The target was an archaeal YbhB/YbcL family Raf kinase inhibitor-like protein.

Target sequence: MANPIVEIDFTVFPKRHTCVGEDVSPEIRISRLESPYCALILSDPGAPGGEFAHWLIWNIKKPDRIPENIPKTPEVSSPFAALQGTNDFGKIGYNGPCPPKGSAHEYYFNLYGLDAPLQCAPGATLAELKQAMKGHEKEYSGTAVATFRRE

Starting minibinder sequence: ASPEDRREEERLNEDFDYVQQALEQAGTRRARIKFLQDYIAQLEEEAKTASGYVRGVIEANLAILRAMLAYLLQ

This is the structural model for those sequences.
């Protein structure tokens, strides 16, 4: 019995997926997910003040990948149906690494298998999403980690 | 200041820079308030066990952060 696997193509964020570039979401490949739905959370757990959410997306129906550049909308209809939350910048969808110049941080992609779609309104915060996941998260990928240093 | 104190001061300076960057990137007043409140709470906890030198750095940073928060809450 294996946990689901989240794979990303990098260990250091390309500029394209950060505030110094286009700031669009990266491609995420998913395997061994047995749950009918999933949620994915990108966060910096080492940020001052505690875990800082960069991307909240949920109710994705059993995907084998999330393509790059998911629209920054509270409801996603293409390339698949999903809901997105308000990240800790106060913006909907993905906002990538944006540390101050000369600093480096680690960013964690966490995928959770869900037994049913969550009753969690689009635009939810990290805390609201985590609350809605209680009792529904049945699988967890562990973390895929990448770093970014802003020069 | 001891070498340990200097390392802690550098960490605190880096964290303060992070907070300023996050505030600049924030899209809403509510996001700025939340981030300030979270970080202020963390620093208040750290101050409880900090050395005299490091505590002084923390208190100086707290004074600035509290002023920023007060401005946003009015």
């Amino acid at each position: 019995m294996a946990n689901p696997i989240v794979e990303i193509d990098f260990t250091v964020f390309p500029k394209r997926h950060t505030c110094v570039g286009e700031d669009v979401s990266p491609e995420i490949r998913i395997s061994r997910l047995e749950s009918p739905y999933c949620a994915l959370i990108l966060s910096d757990p080492g940020a001052p003040g505690g875990e800082f959410a960069h991307w909240l997306i949920w109710n994705i129906k059993k995907p084998d990948r999330i393509p790059e550049n998911i629209p920054k909308t509270p409801e996603v209809s293409s390339p698949f149906a999903a809901l997105q939350g308000t990240n800790d910048f106060g913006k909907i969808g993905y906002n990538g690494p944006c540390p101050p110049k000369g600093s480096a941080h680690e960013y964690y992609f966490n995928l959770y298998g869900l037994d049913a779609p969550l009753q969690c309104a689009p635009g939810a915060t990290l805390a609201e999403l985590k609350q809605a996941m209680k009792g529904h998260e049945k699988e967890y990928s562990g973390t895929a980690v990448a770093t970014f240093r802003r020069e | 200041a001891s070498p340990e104190d200097r390392r802690e001061e550098e960490r605190l300076n880096e964290d303060f820079d992070y907070v300023q960057q996050a505030l600049e990137q924030a899209g809403t007043r509510r996001a700025r308030i939340k981030f300030l409140q979270d970080y202020i709470a963390q620093l208040e906890e750290e101050a409880k066990t900090a050395s005299g030198y490091v505590r002084g750095v923390i208190e100086a940073n707290l004074a600035i952060l509290r002023a920023m928060l007060a401005y946003l809450l009015q």

All structures and effects on binding described here were predicted by a model, and none was measured in a laboratory.

The first mutant carried Y39R, in the binder's second helix, where Tyr39 had rested against target Pro48 and Gly49. It was predicted to bind far worse than the starting design. The model could not place it reliably, so its contacts were unknown. A flat aromatic ring probably suited this proline and glycine loop better than a flexible, charged side chain did.

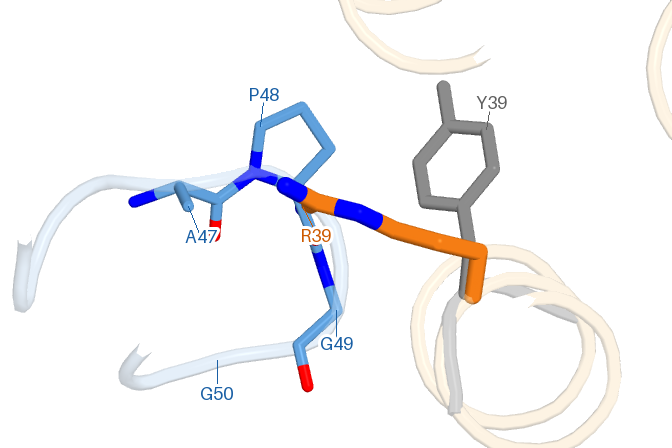
Y39R overlaid on the earlier pose, with the old side chain in gray, the new one in orange, and target Ala47, Pro48, Gly49 and Gly50 in blue. Each close-up shows one of several predicted models, with close polar atoms joined by dashes; the text counts only contacts that most of the models share.

D38L changed the neighboring binder residue, an aspartate that lay against target Gly49. The mutation was predicted to be tolerated, with no clear gain, and the starting design remained the current lead. Leu38 only grazed Gly49, suggesting that exchanging the acid for a hydrophobic group offered little here.

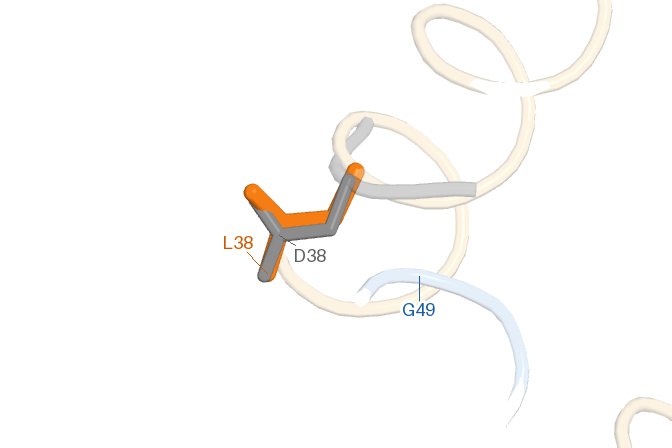
D38L beside target Gly49.

D38E kept the negative charge at that same contact with target Gly49 and lengthened the side chain by one carbon. This mutant was predicted to bind worse. Glu38 made scant contact with Gly49, but so had leucine, so the penalty may have come from extending a negative charge toward nearby target acids such as Asp88.

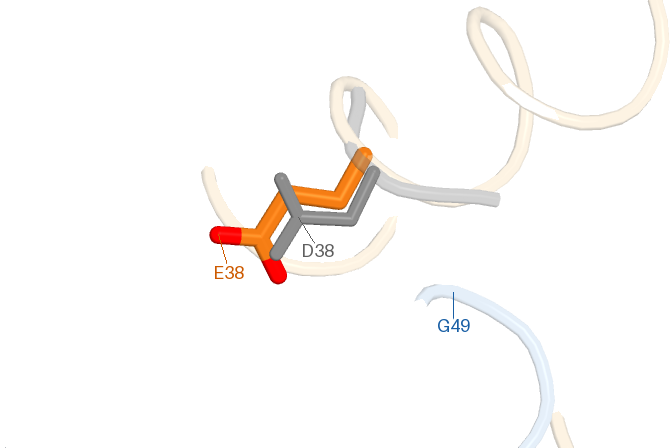
D38E beside target Gly49.

In the loop between the first two binder helices, T28I replaced a threonine that brushed target Phe89 and Gly90. The change was predicted to be severely damaging. No dependable complex emerged, and the faint original contacts did not explain the loss. The threonine hydroxyl may have helped shape the binder's own turn.

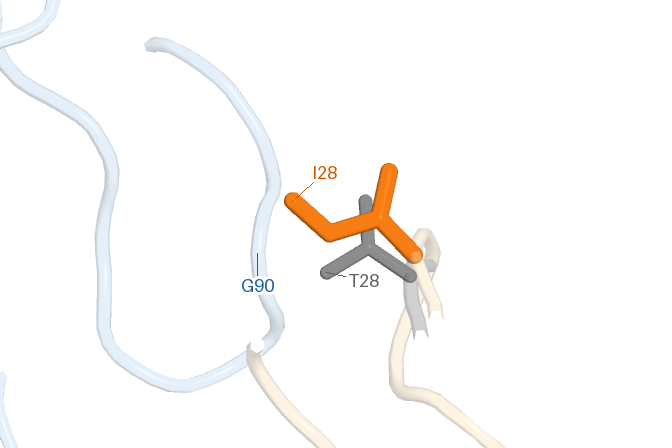
T28I near target Gly90.

D38R put a long, positive side chain in place of binder Asp38, next to target Gly49. It was predicted to be advantageous, and the mutant became the current lead. Arg38 formed hydrogen bonds to the backbone of target Gly49, Gly50 and Glu51, along with a salt bridge to target Asp88. Since removing the acid with leucine had made no clear difference, the gain likely came from what arginine added: a charged hydrogen bond donor suited to backbone carbonyls and a carboxylate alike.

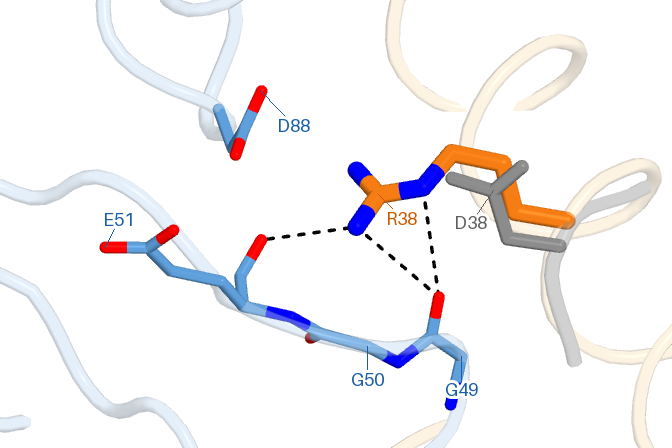
D38R with target Gly49, Gly50, Glu51 and Asp88.

On that background, G27Y replaced a binder loop glycine whose backbone was hydrogen bonded to that of target Phe89. The mutant was predicted to bind about as well as the current lead and was not retained. Tyr27 lay against target Phe52 and Phe89, and binder Thr28 took over the backbone bond. Binder Gln21 and Ala26 gained hydrogen bonds to target Lys101 and Lys91, respectively. However, binder Asp17 left target Pro100, and binder Tyr18 lost target Asp44 and Ala47, so gains and losses may have canceled.

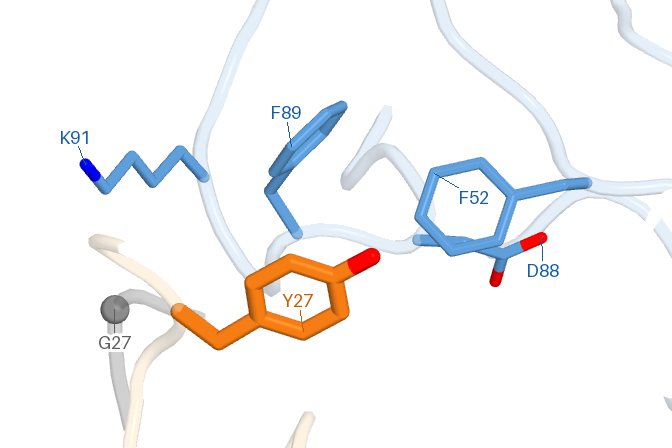
G27Y with target Phe52, Asp88, Phe89 and Lys91.

The next mutant combined D15E and R38M. Asp15, in the binder's first helix, had touched target Pro48, while binder Arg38 had linked the target's Gly49 loop to its Asp88. Together the mutations were predicted to be highly damaging, and the binding pose was uncertain. Methionine could not reproduce arginine's salt bridge, a plausible cause, although the longer acid at position 15 may also have contributed.

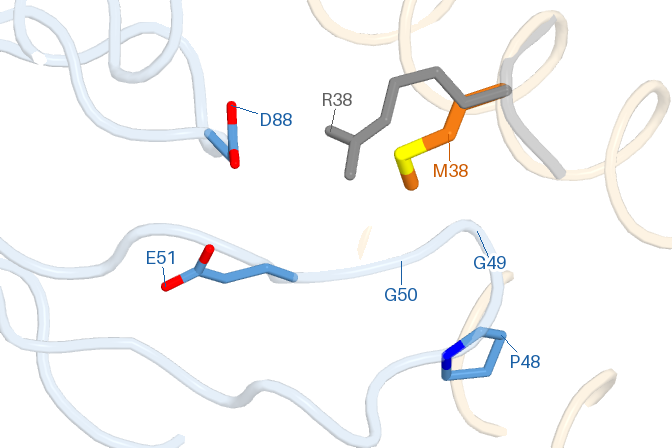
R38M overlaid on the earlier pose, with target Pro48, Gly49, Gly50, Glu51 and Asp88.

Y18K was paired with G27Y. Binder Tyr18, in the first helix, had hydrogen bonded to target Asp44 and nestled among target Ala47, Pro48, Pro100 and His105, while binder Gly27 had bonded to the backbone of target Phe89. This mutant was predicted to bind much worse and yielded no trustworthy pose. Because G27Y alone had been tolerated, Y18K was the likelier cause. Lysine might have complemented the charge of Asp44, but it lacked a broad ring to fill the site.

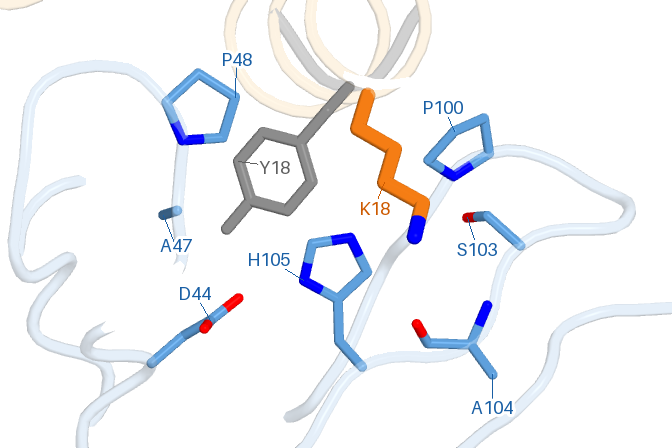
Y18K overlaid on the earlier pose, with target residues including Asp44, Ala47, Pro48, Pro100 and His105.

D15K reversed the charge of the binder aspartate beside target Pro48. The reversal was predicted to be very damaging. Lys15 nevertheless kept the Pro48 contact and added a hydrogen bond to the backbone of target Gly46. The contacts did not account for the result, and the extra modelled bond was a poor guide to the design as a whole.

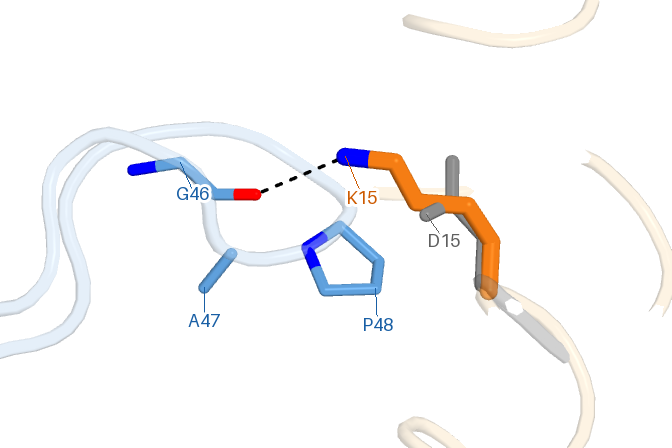
D15K with target Gly46, Ala47 and Pro48.

Q25N and R32K were made together. Gln25, at the end of the binder's first helix, had contacted target Phe89 and Cys98 and made a backbone hydrogen bond with target Lys91; Arg32, in the second helix, had no lasting target contact. The mutant was predicted to bind better and became the current lead, with both mutations joining D38R. Asn25 still touched Phe89 and Cys98 and now hydrogen bonded to the Cys98 backbone, while Lys32 remained unengaged. Elsewhere, binder Tyr18 lost its bond to target Asp44, and binder Val19 and Ala22 lost contact with target Pro48 and Phe52, respectively. The shorter amide may have fitted better, but neither mutation was tested alone.

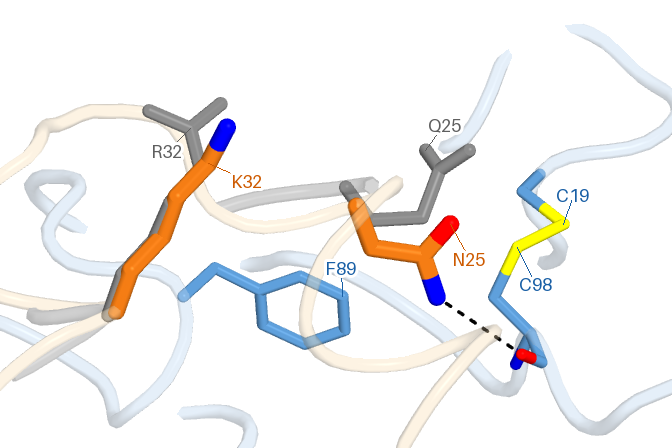
Q25N and R32K, with target Cys19, Phe89 and Cys98.

D17V and N25W altered two polar residues of the binder's first helix: Asp17, which touched target Pro100, and Asn25, which met target Phe89 and Cys98. The pair was predicted to be strongly damaging. Val17 and Trp25 kept those neighbors, but the hydrogen bond to the Cys98 backbone disappeared. That loss, the bulk of tryptophan or the removal of the acid could each have mattered.

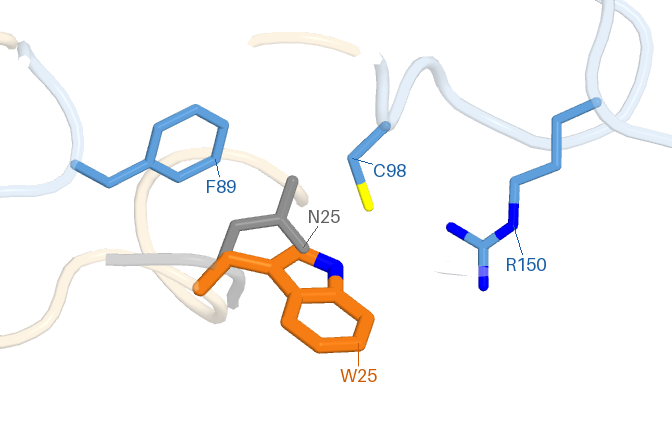
N25W with target Phe89, Cys98 and Arg150.

In the binder's second helix, A31E accompanied R38Y. Ala31 had lightly touched target Asp88, Phe89 and Gly90, and Arg38 had bonded to the backbone of target Gly49 and Glu51 while pairing with Asp88. The resulting mutant was predicted to bind far worse, with no reliable placement. It had added an acid near Asp88 and removed that residue's positive partner, either of which could have been responsible.

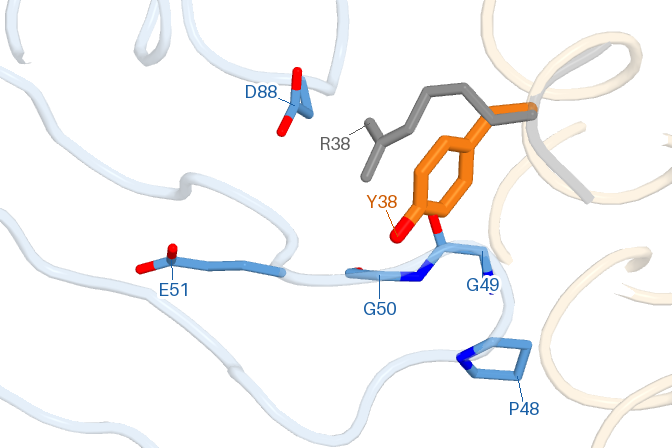
R38Y overlaid on the earlier pose, with target Pro48, Gly49, Gly50, Glu51 and Asp88.

A26L enlarged a binder loop alanine that only just reached target Phe89. This was predicted to be damaging. Leu26 settled against target Phe52 and Phe89, and binder Val19 regained target Pro48, but binder Asn25 lost its hydrogen bond to target Cys98. Accommodating the leucine may have shifted the adjacent helix end at a cost greater than the added hydrophobic contact repaid.

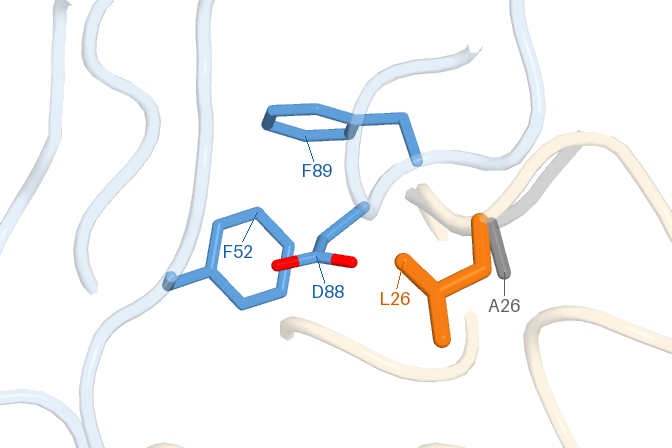
A26L with target Phe52, Asp88 and Phe89.

R38H, made alone, replaced the binder arginine that engaged target Asp88 and the backbone of target Gly49 and Glu51. The mutant was predicted to bind much worse than the current lead, and its pose could not be established. Histidine, being shorter and mostly uncharged at neutral pH, probably supplied neither the reach nor the charge that this site favored.

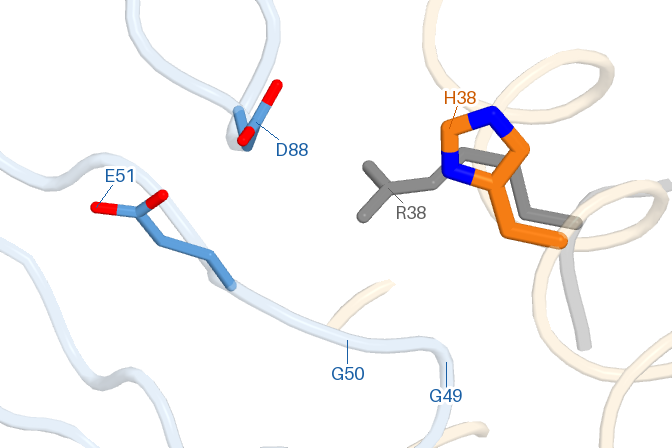
R38H with target Gly49, Gly50, Glu51 and Asp88.

Q21R changed a glutamine in the binder's first helix that, in the current lead, lay against target Pro100 and hydrogen bonded to target Arg150. The mutation was predicted to be severely damaging. Arg21 touched target Cys98 and brought its positive charge close to Arg150, making repulsion a likely cause. Binder Asn25 also lost its hold on Cys98. Restored contacts from binder Tyr18, Val19 and Asn25 to target Asp44, Pro48 and Lys91, respectively, did not compensate.

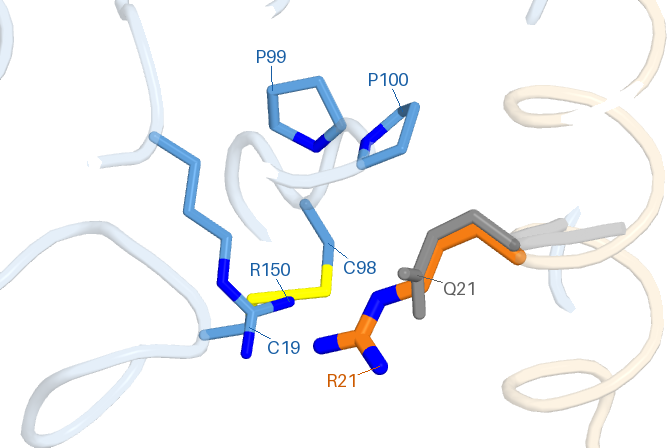
Q21R with target Cys19, Cys98, Pro99, Pro100 and Arg150.

E24A and S51T affected binder Glu24, in the first helix, and binder Ser51, in a loop, neither of which consistently touched the target. This mutant was predicted to bind far worse. The model gave no convincing complex, and the original contacts offered no explanation. An effect on the binder's own shape or overall charge was possible, but could not be assigned to either mutation.

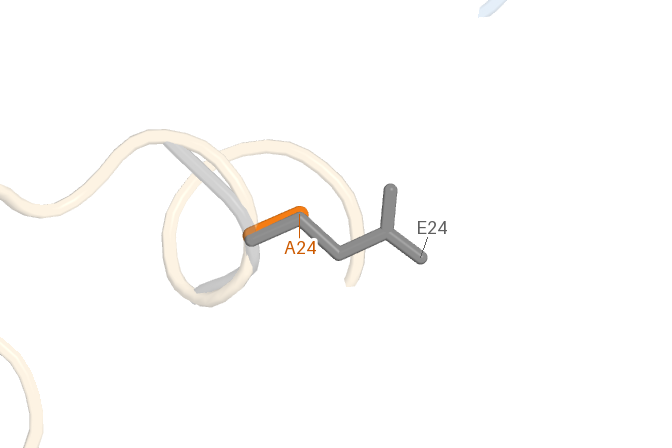
E24A overlaid on the earlier pose, with no target residue near enough to be shown.

D15I placed a branched hydrophobic residue where binder Asp15 met target Pro48. It was predicted to be highly damaging and left the pose unresolved. Both isoleucine and lysine had now fared poorly here as single mutations, suggesting that aspartate's charge or small size mattered in a way the proline contact did not reveal.

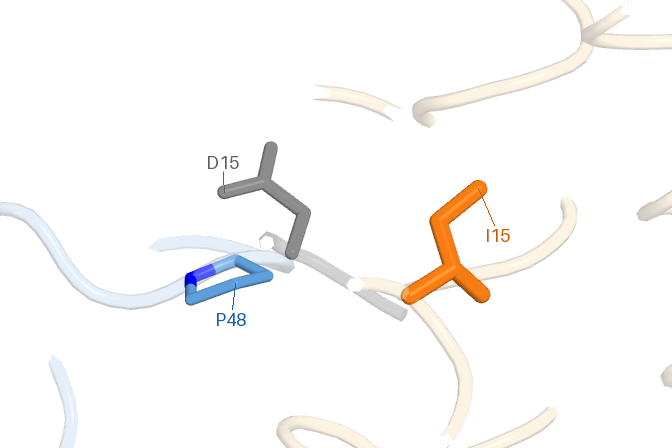
D15I overlaid on the earlier pose, beside target Pro48.

R38K preserved the positive charge of the binder residue that bridged target Asp88 and the backbone of target Gly49 and Glu51. The exchange was predicted to be tolerated, with little difference either way, and the current lead kept arginine. Lys38 lay along Gly49 and hydrogen bonded to the Glu51 backbone, without a salt bridge. A long, positive donor therefore seemed more important than direct pairing with Asp88.

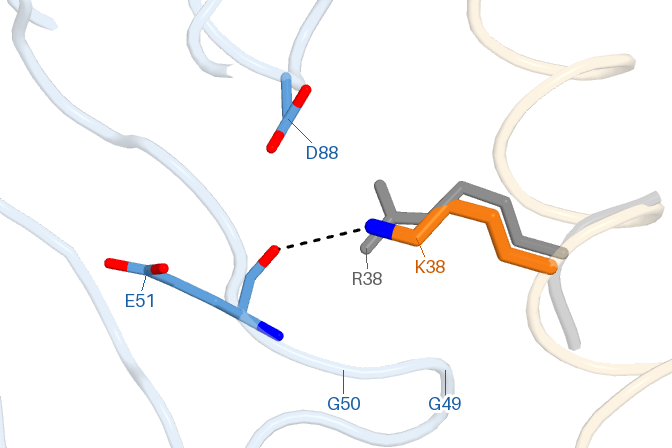
R38K with target Gly49, Gly50, Glu51 and Asp88.

F35I substituted a smaller, aliphatic side chain for binder Phe35, which leaned on target Phe52 from the second helix. The mutation was predicted to be advantageous and was carried into the current lead. Ile35 kept the Phe52 contact, binder Tyr18 recovered its hydrogen bond to target Asp44, and binder Val19 and Ala22 again met target Pro48 and Phe52, respectively. Binder Asn25 gave up its bond to the target Cys98 backbone, and binder Tyr39 lost contact with target Gly49. The reduced bulk may have let the first helix sit more snugly.

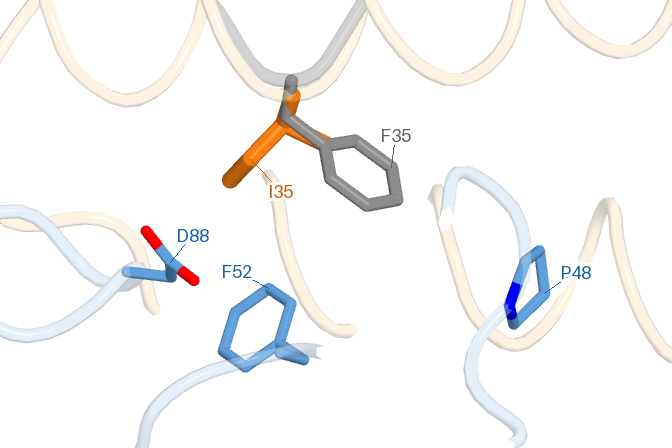
F35I with target Pro48, Phe52 and Asp88.

The best design overall carried Q25N, R32K, F35I and D38R. It was predicted to bind far better than the starting design, and its interface was modelled with confidence.

Final sequence: ASPEDRREEERLNEDFDYVQQALENAGTRRAKIKILQRYIAQLEEEAKTASGYVRGVIEANLAILRAMLAYLLQ

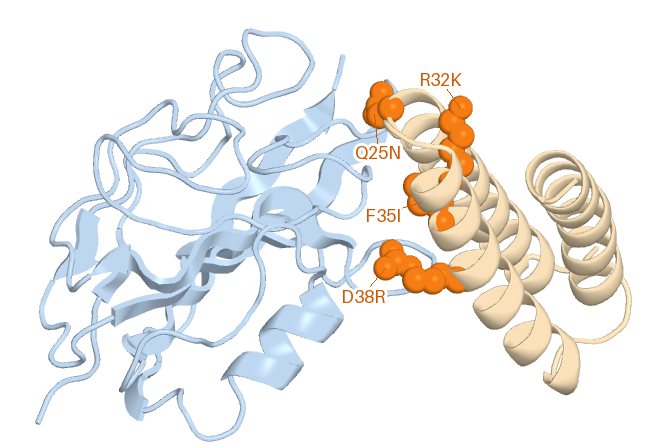
The final complex, with the target in pale blue, the binder in pale orange and the side chains that differed from the start as orange spheres.

Taken together, the predictions favored a binder that held the target's Pro48 and Gly49 loop with both of its first two helices. On the first, they favored tyrosine at binder position 18, with its ring among target Ala47, Pro48, Pro100 and His105 and its hydroxyl near target Asp44. They also favored aspartate at binder position 15 and a neutral amide at 21, facing target Arg150. Asparagine at binder position 25, against target Phe89 and Cys98, was supported only in company with R32K. On the second helix, the preferences were for a compact hydrophobic residue at 35 against target Phe52, arginine or lysine at 38 beside the target loop's backbone, and tyrosine at 39 against target Pro48. Binder Val19, Ala22 and Gln42 also lined the interface but were never varied.

The predictions argued against a positive charge at binder position 21 or 39, and probably 18; against glutamate or histidine at 38; and against lysine or isoleucine at 15. Added bulk in the binder's connecting loop brought no predicted benefit, being tolerated at 27 and damaging at 26 and 28. They also favored caution away from the contact surface, since changing binder Glu24 and Ser51 together was predicted to be very damaging.